Nanobody design against a polyketide cyclase / dehydrase and lipid transport protein

The starting design is a nanobody that sits with its CDR2 against a largely hydrophobic patch of the target, a polyketide cyclase / dehydrase and lipid transport protein.

Target: MKKISISFELPTVSMPHKIWPYFTDFSLRKLWETDLEEFTITGEMKSGVNGLFKLENMPAMKVVLSTVLINRELTERFDIPDIGALFFSHQIIEYSDNKYAIKAVIELEPTVELSNKVCYDFLKNISNDIIDKAFLLKELVEK

Starting nanobody: DVQLVESGGGLVQPGGSLRLSCAASESIIEKHAIAWYRQGPGEQRELVAVITVYGLKLYADSVKGRFTISRDNAKNMVYLLMSNLRPEDTAVYYCNRLNRGPWGQGTQVTVSS

Computed backbone of the complex, before any changes:
Amino acid sequence: MKKISISFELPTVSMPHKIWPYFTDFSLRKLWETDLEEFTITGEMKSGVNGLFKLENMPAMKVVLSTVLINRELTERFDIPDIGALFFSHQIIEYSDNKYAIKAVIELEPTVELSNKVCYDFLKNISNDIIDKAFLLKELVEK
Amino acid sequence: DVQLVESGGGLVQPGGSLRLSCAASESIIEKHAIAWYRQGPGEQRELVAVITVYGLKLYADSVKGRFTISRDNAKNMVYLLMSNLRPEDTAVYYCNRLNRGPWGQGTQVTVSS
């Protein structure tokens, strides 16, 4: 099965250590992921930890934090029945002296035979919400 | 071996609305991604809409903004609300688990004066 992804970056003047808590601390995350009802983990914040993720008007979902790199990357894996694994990666990119970006990567690894167009359409339908939330995050961390 | 039964089709004027229903014989709607497909005269069956277990929705470009897929897990039902119908929406509509057969009888939607 092919992997397919969409990514975008928003430049920021904010430092990685200021941004990072907005990925991992529920009270801060809820400020930019405003439909978030629950984000809990079942142990220490490290790669591979299991958790529960709940958005407004959706069932609670099991999540695996597949990558936890402090001040650099938090990647959340969701297994979607009949579709595949959906990854939301929240990254802090450093380009050069004091030039950073917030990068979002949305990736689908299908577990069933799906055309590239169907996979792309799923990612496209998700991306508008993720882009809107990323702009809100940028505003919050630049205050 | 799961049976999905389509209903709610009919004759409607351009600009009209219809709601299609997809009923399962067992309590499986909540466990699977459900899709609506349609097949016009002399055409291949095409995907119209999908709703995943977690409520993520996908629409074909030709129906975005006009069609709404939804699910009611308590009633074991999936619906397709079709608004602002056009003659090119005329087809037999089928619901099924995403990328699964077998196909039911379908329900005919005809958009004509």

Numbering runs sequentially along each chain, not by an antibody scheme. In CDR2, V50, T52, V53, Y54 and L58 together cover target P59, M61, I80, P81, I83, D121 and F122. H32 and A33 in CDR1 hydrogen-bond to target D82, while in CDR3, R100 forms a salt bridge with D82 and N99 bonds to the backbone of target E113.

All structures and outcomes here are model predictions, untested by experiment. Each step changes the working design, the best nanobody so far, and is compared with it.

1. T52 rests on target I80, I83 and F122, L58 on target D121 and F122, and L98 in CDR3 grazes target D82, I83 and L114. What does T52M/L58Q/L98A do? It ranks far worse, and the model cannot place the nanobody reliably. Lost hydrophobic packing is plausible, but no single change can be blamed.

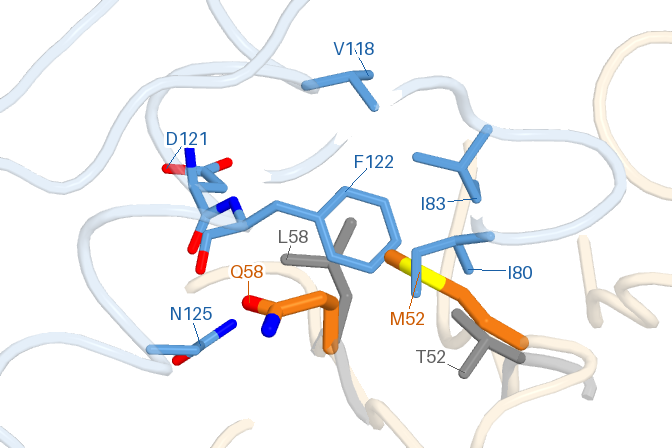
L58Q and T52M overlaid on the earlier pose near target I80, I83 and F122, with old side chains gray, new ones orange and target residues blue. Dashes in these pictures mark polar contacts in a single prediction; the text follows the consensus of the predictions, so the two can differ.

2. How does L98N fare, given the leucine's light contact with target D82, I83 and L114? Computed binding drops sharply, leaving no dependable pose. A small polar amide may suit these partly greasy surroundings poorly, or may unsettle CDR3.

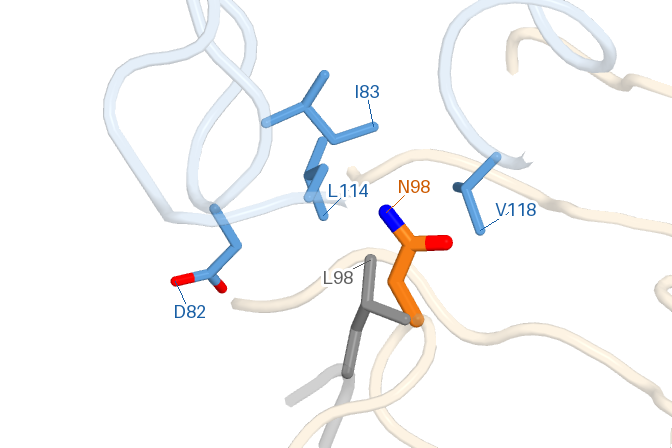
L98N near target D82, I83 and L114.

3. H32 bonds to target D82, while T52 and L58 share target F122. What follows from H32R/T52I/L58M? The variant ranks worse, and its placement is uncertain. Arginine could in principle pair with an aspartate, but the three effects cannot be separated.

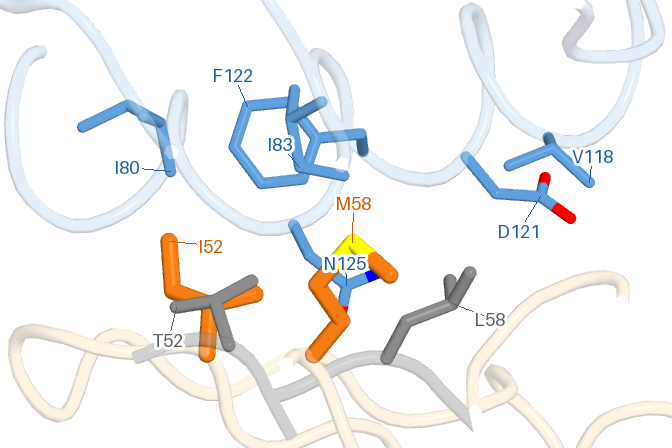
L58M and T52I near target I80, I83 and F122.

4. N99 hydrogen-bonds to the backbone of target E113. What is the effect of N99L? It is predicted to be harmful, and no clear binding arrangement emerges. Leucine's side chain cannot hydrogen-bond, which may matter beside this target loop.

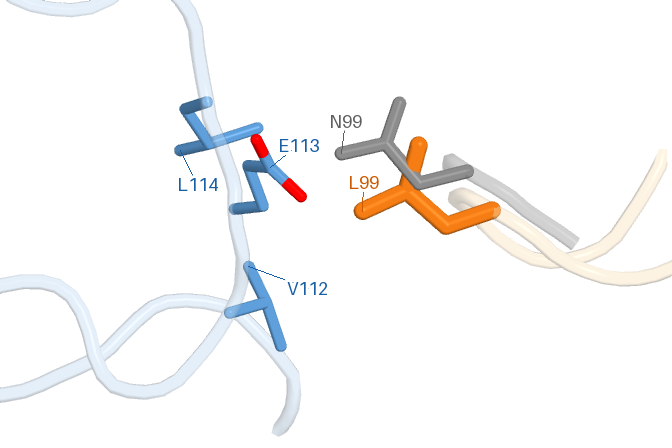
N99L beside target V112, E113 and L114.

5. How does L98M compare with the leucine that brushes target D82, I83 and L114? It ranks about the same and is not kept. M98 packs against target I83, as does A33. L58 reaches target V118 and framework D61 pairs with target K117, but the N99 hydrogen bond disappears. Flexible, hydrophobic methionine seems an adequate substitute, with gains and losses perhaps cancelling.

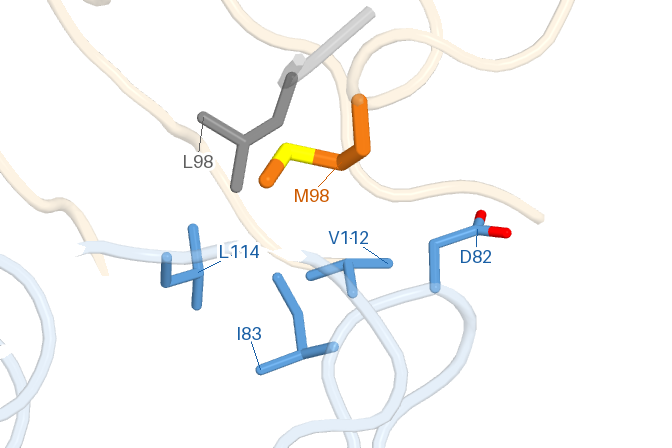
L98M near target D82, I83 and L114.

6. L58 lies against D121 and F122 on a target helix. What does L58Y bring? Computed binding goes up, and this becomes the working design. Y58 keeps both contacts and adds target V118, while A33 meets target I83. The broad aromatic ring probably covers more of the helix face.

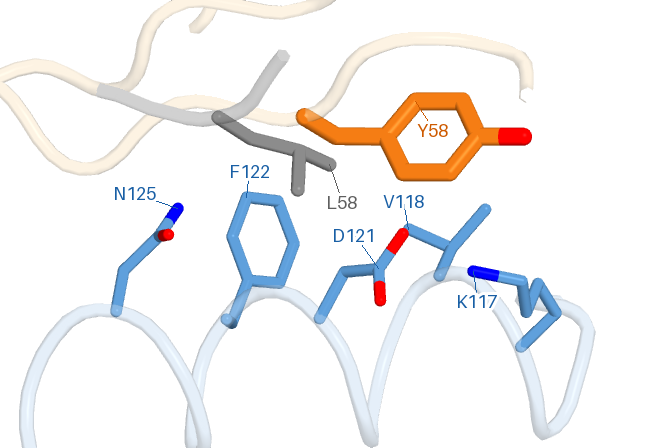
L58Y beside target V118, D121 and F122.

7. G55 in CDR2 has no consistent contact with the target. How does G55L rank? Far better, and it is carried forward. The new leucine packs against target M58, M61 and F88, and neighboring L56 gains target L86, although A33 loses I83. A side chain here likely buries hydrophobic surface that glycine left unused.

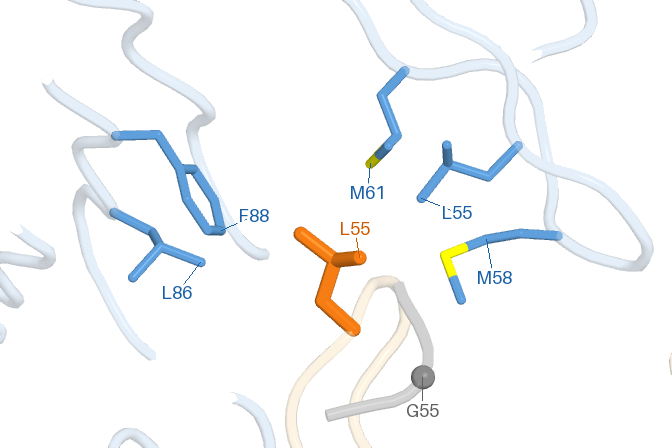
G55L near target M58, M61 and F88, with the old binder overlaid on the new pose.

8. V50 rests on target F122, K57 skims target D121, F122 and N125, and R97 in CDR3 forms a salt bridge with target D82. What comes of V50Q/K57S/R97S? The variant is predicted to bind much worse and lacks a convincing pose. Putting an amide against F122 or removing the salt bridge could each be responsible.

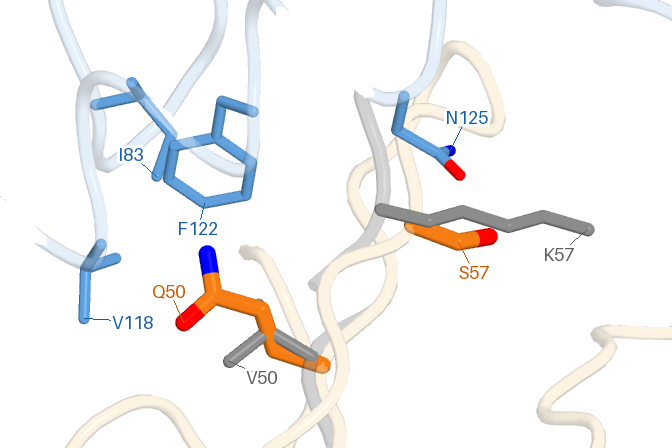
K57S and V50Q overlaid on the earlier pose near target F122 and N125.

9. K57 only brushes target D121, F122 and N125. What happens when K57E reverses its charge? The change is predicted to be harmless but brings no gain, so it is set aside. E57 grazes the same residues, and the binder's L55 picks up target F78. Charge here seems to matter little.

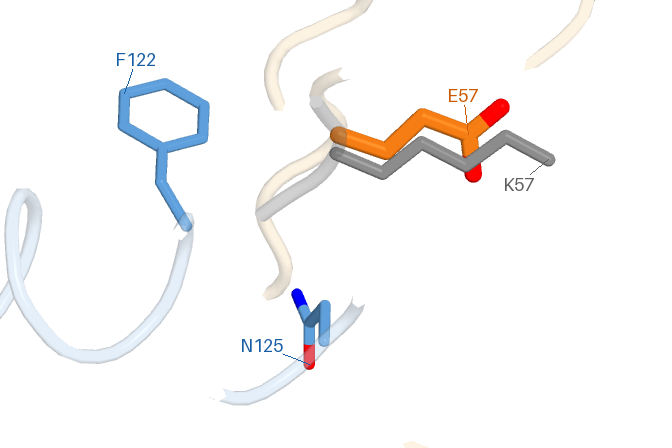
K57E beside target F122 and N125.

10. L98 still sits lightly against target D82, I83 and L114. Where does L98I rank? Worse than the working design. I98 packs on target L114, and H32, A33 and T52 gain contacts, but the binder's L55 loses target F88 and L56 loses target L86. Branching close to the backbone may shift the nanobody away from those strand residues, so hydrophobicity alone seems insufficient here.

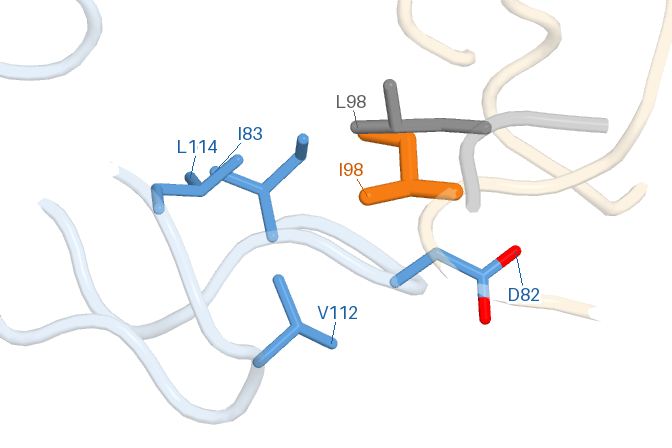
L98I near target D82, I83 and L114.

11. The binder's L55 touches target M58, M61 and F88. What does L55W do? Computed binding is essentially unchanged, and leucine stays. W55 keeps those partners and adds target L55, F78, I80 and L86, while K57 makes a backbone hydrogen bond with target N125. There appears to be room for a large ring, but the contacts do not explain why nothing is gained.

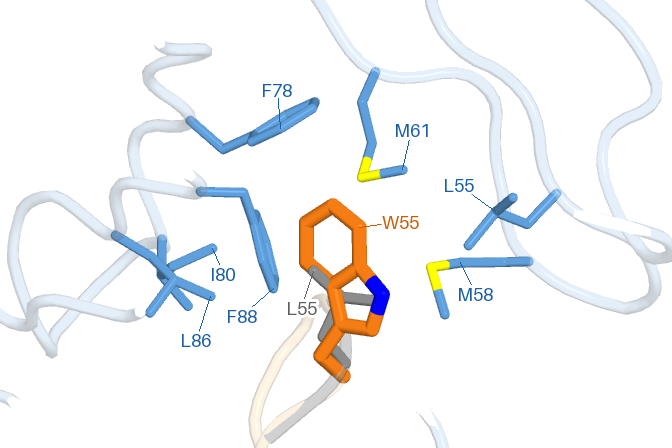
L55W among target L55, M58, M61, F78, I80, L86 and F88.

12. V53 lies on target P81, Y58 covers target V118, D121 and F122, and R97 pairs with target D82. How does V53P/Y58Q/R97E fare? It ranks far worse, with no trustworthy pose. Proline could distort CDR2, glutamine gives up the aromatic ring, and glutamate could repel D82, but their shares are unknown.

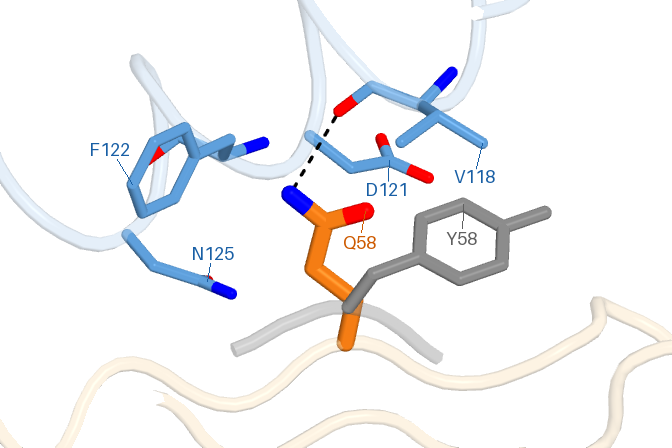
Y58Q beside target V118, D121 and F122.

13. Y54 spreads over target M58, P59, M61, I80 and P81. What is the result of Y54E? It is predicted to be very harmful. E54 retains only target M61 and I80, and the binder's L55 loses target F88. A carboxylate is probably costly to bury on this nonpolar surface.

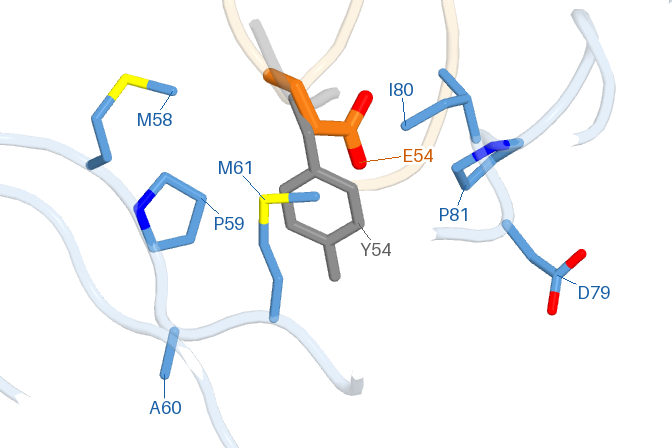
Y54E near target M58, P59, M61, I80 and P81.

14. How does Y54R do in place of the same ring, which covers target M58, P59, M61, I80 and P81? Computed binding falls steeply, and the nanobody's position becomes uncertain. With both charges faring badly, the site likely prefers an uncharged, broad side chain.

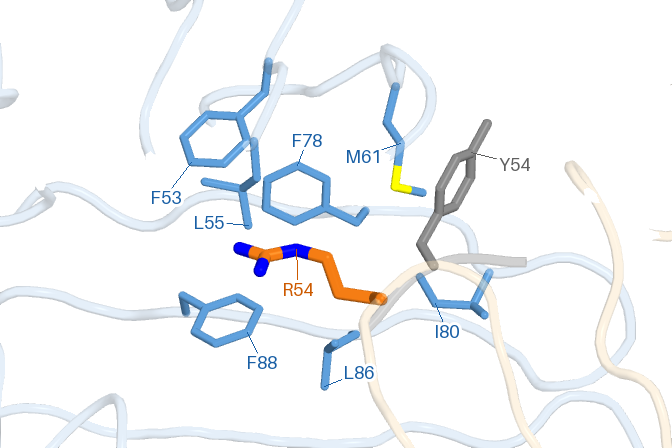
Y54R near target M61, F78 and I80.

15. E30 in CDR1 has no regular target contact, K57 skims target D121, F122 and N125, and Y59 grazes target D121. What does E30R/K57E/Y59T do? It is predicted to be helpful and becomes the working design. E57 makes a backbone hydrogen bond with target N125, and framework K64 no longer sits near the like-charged target K124. R30 still has no steady partner, and T59 only brushes D121. K57E alone was neutral, so the gain presumably involves the other changes, though neither can be singled out.

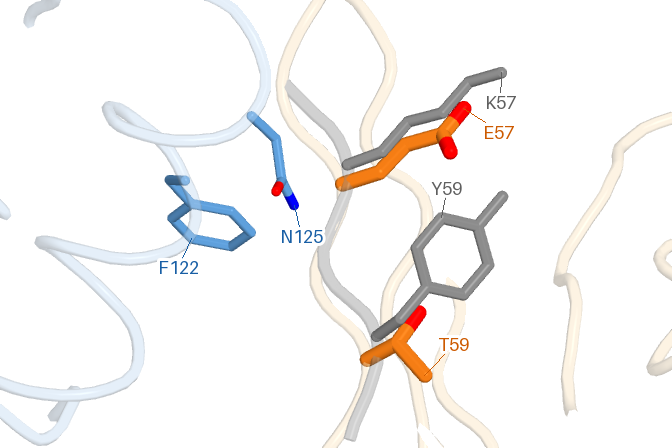
K57E and Y59T, with target F122 and N125.

16. L56 packs against target I80, L86 and F122. How does L56V compare? It is predicted to bind far worse, and no reliable pose remains. Valine is still hydrophobic, but shorter and branched nearer the backbone, so it may fail to span these residues.

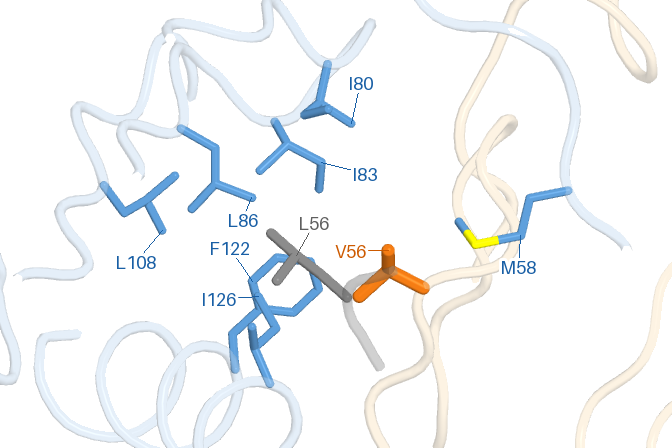
L56V among target I80, L86 and F122.

The best design overall comes from step 15. It carries E30R/G55L/K57E/L58Y/Y59T and ranks far better than the start, with a confidently predicted interface.

Final nanobody: DVQLVESGGGLVQPGGSLRLSCAASESIIRKHAIAWYRQGPGEQRELVAVITVYLLEYTADSVKGRFTISRDNAKNMVYLLMSNLRPEDTAVYYCNRLNRGPWGQGTQVTVSS

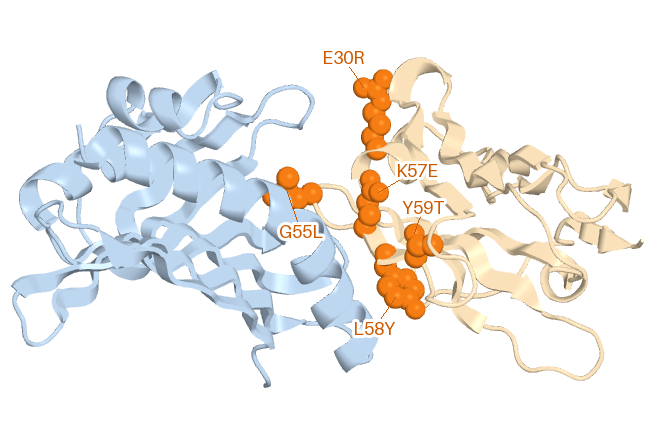
The final complex, with the target pale blue, the binder pale orange and side chains that differ from the start as orange spheres.

The predictions favor a hydrophobic CDR2 spread across the target's loops, strands and helix. They favor tyrosine at binder position 54 against target M58, P59, M61 and I80, leucine or tryptophan at 55 toward target M58 and F88, leucine at 56 between target I80, L86 and F122, and tyrosine at 58 over target V118, D121 and F122. V50, T52 and V53 complete this surface, though none was changed alone.

Around that core, the modelled interface keeps hydrogen bonds from H32 and A33 to target D82, from N99 to target E113, and from position 57, where either charge is tolerated, to target N125. Leucine or methionine suits position 98. The predictions argue against a charge at 54, glycine at 55, valine at 56, asparagine or isoleucine at 98, and leucine at 99.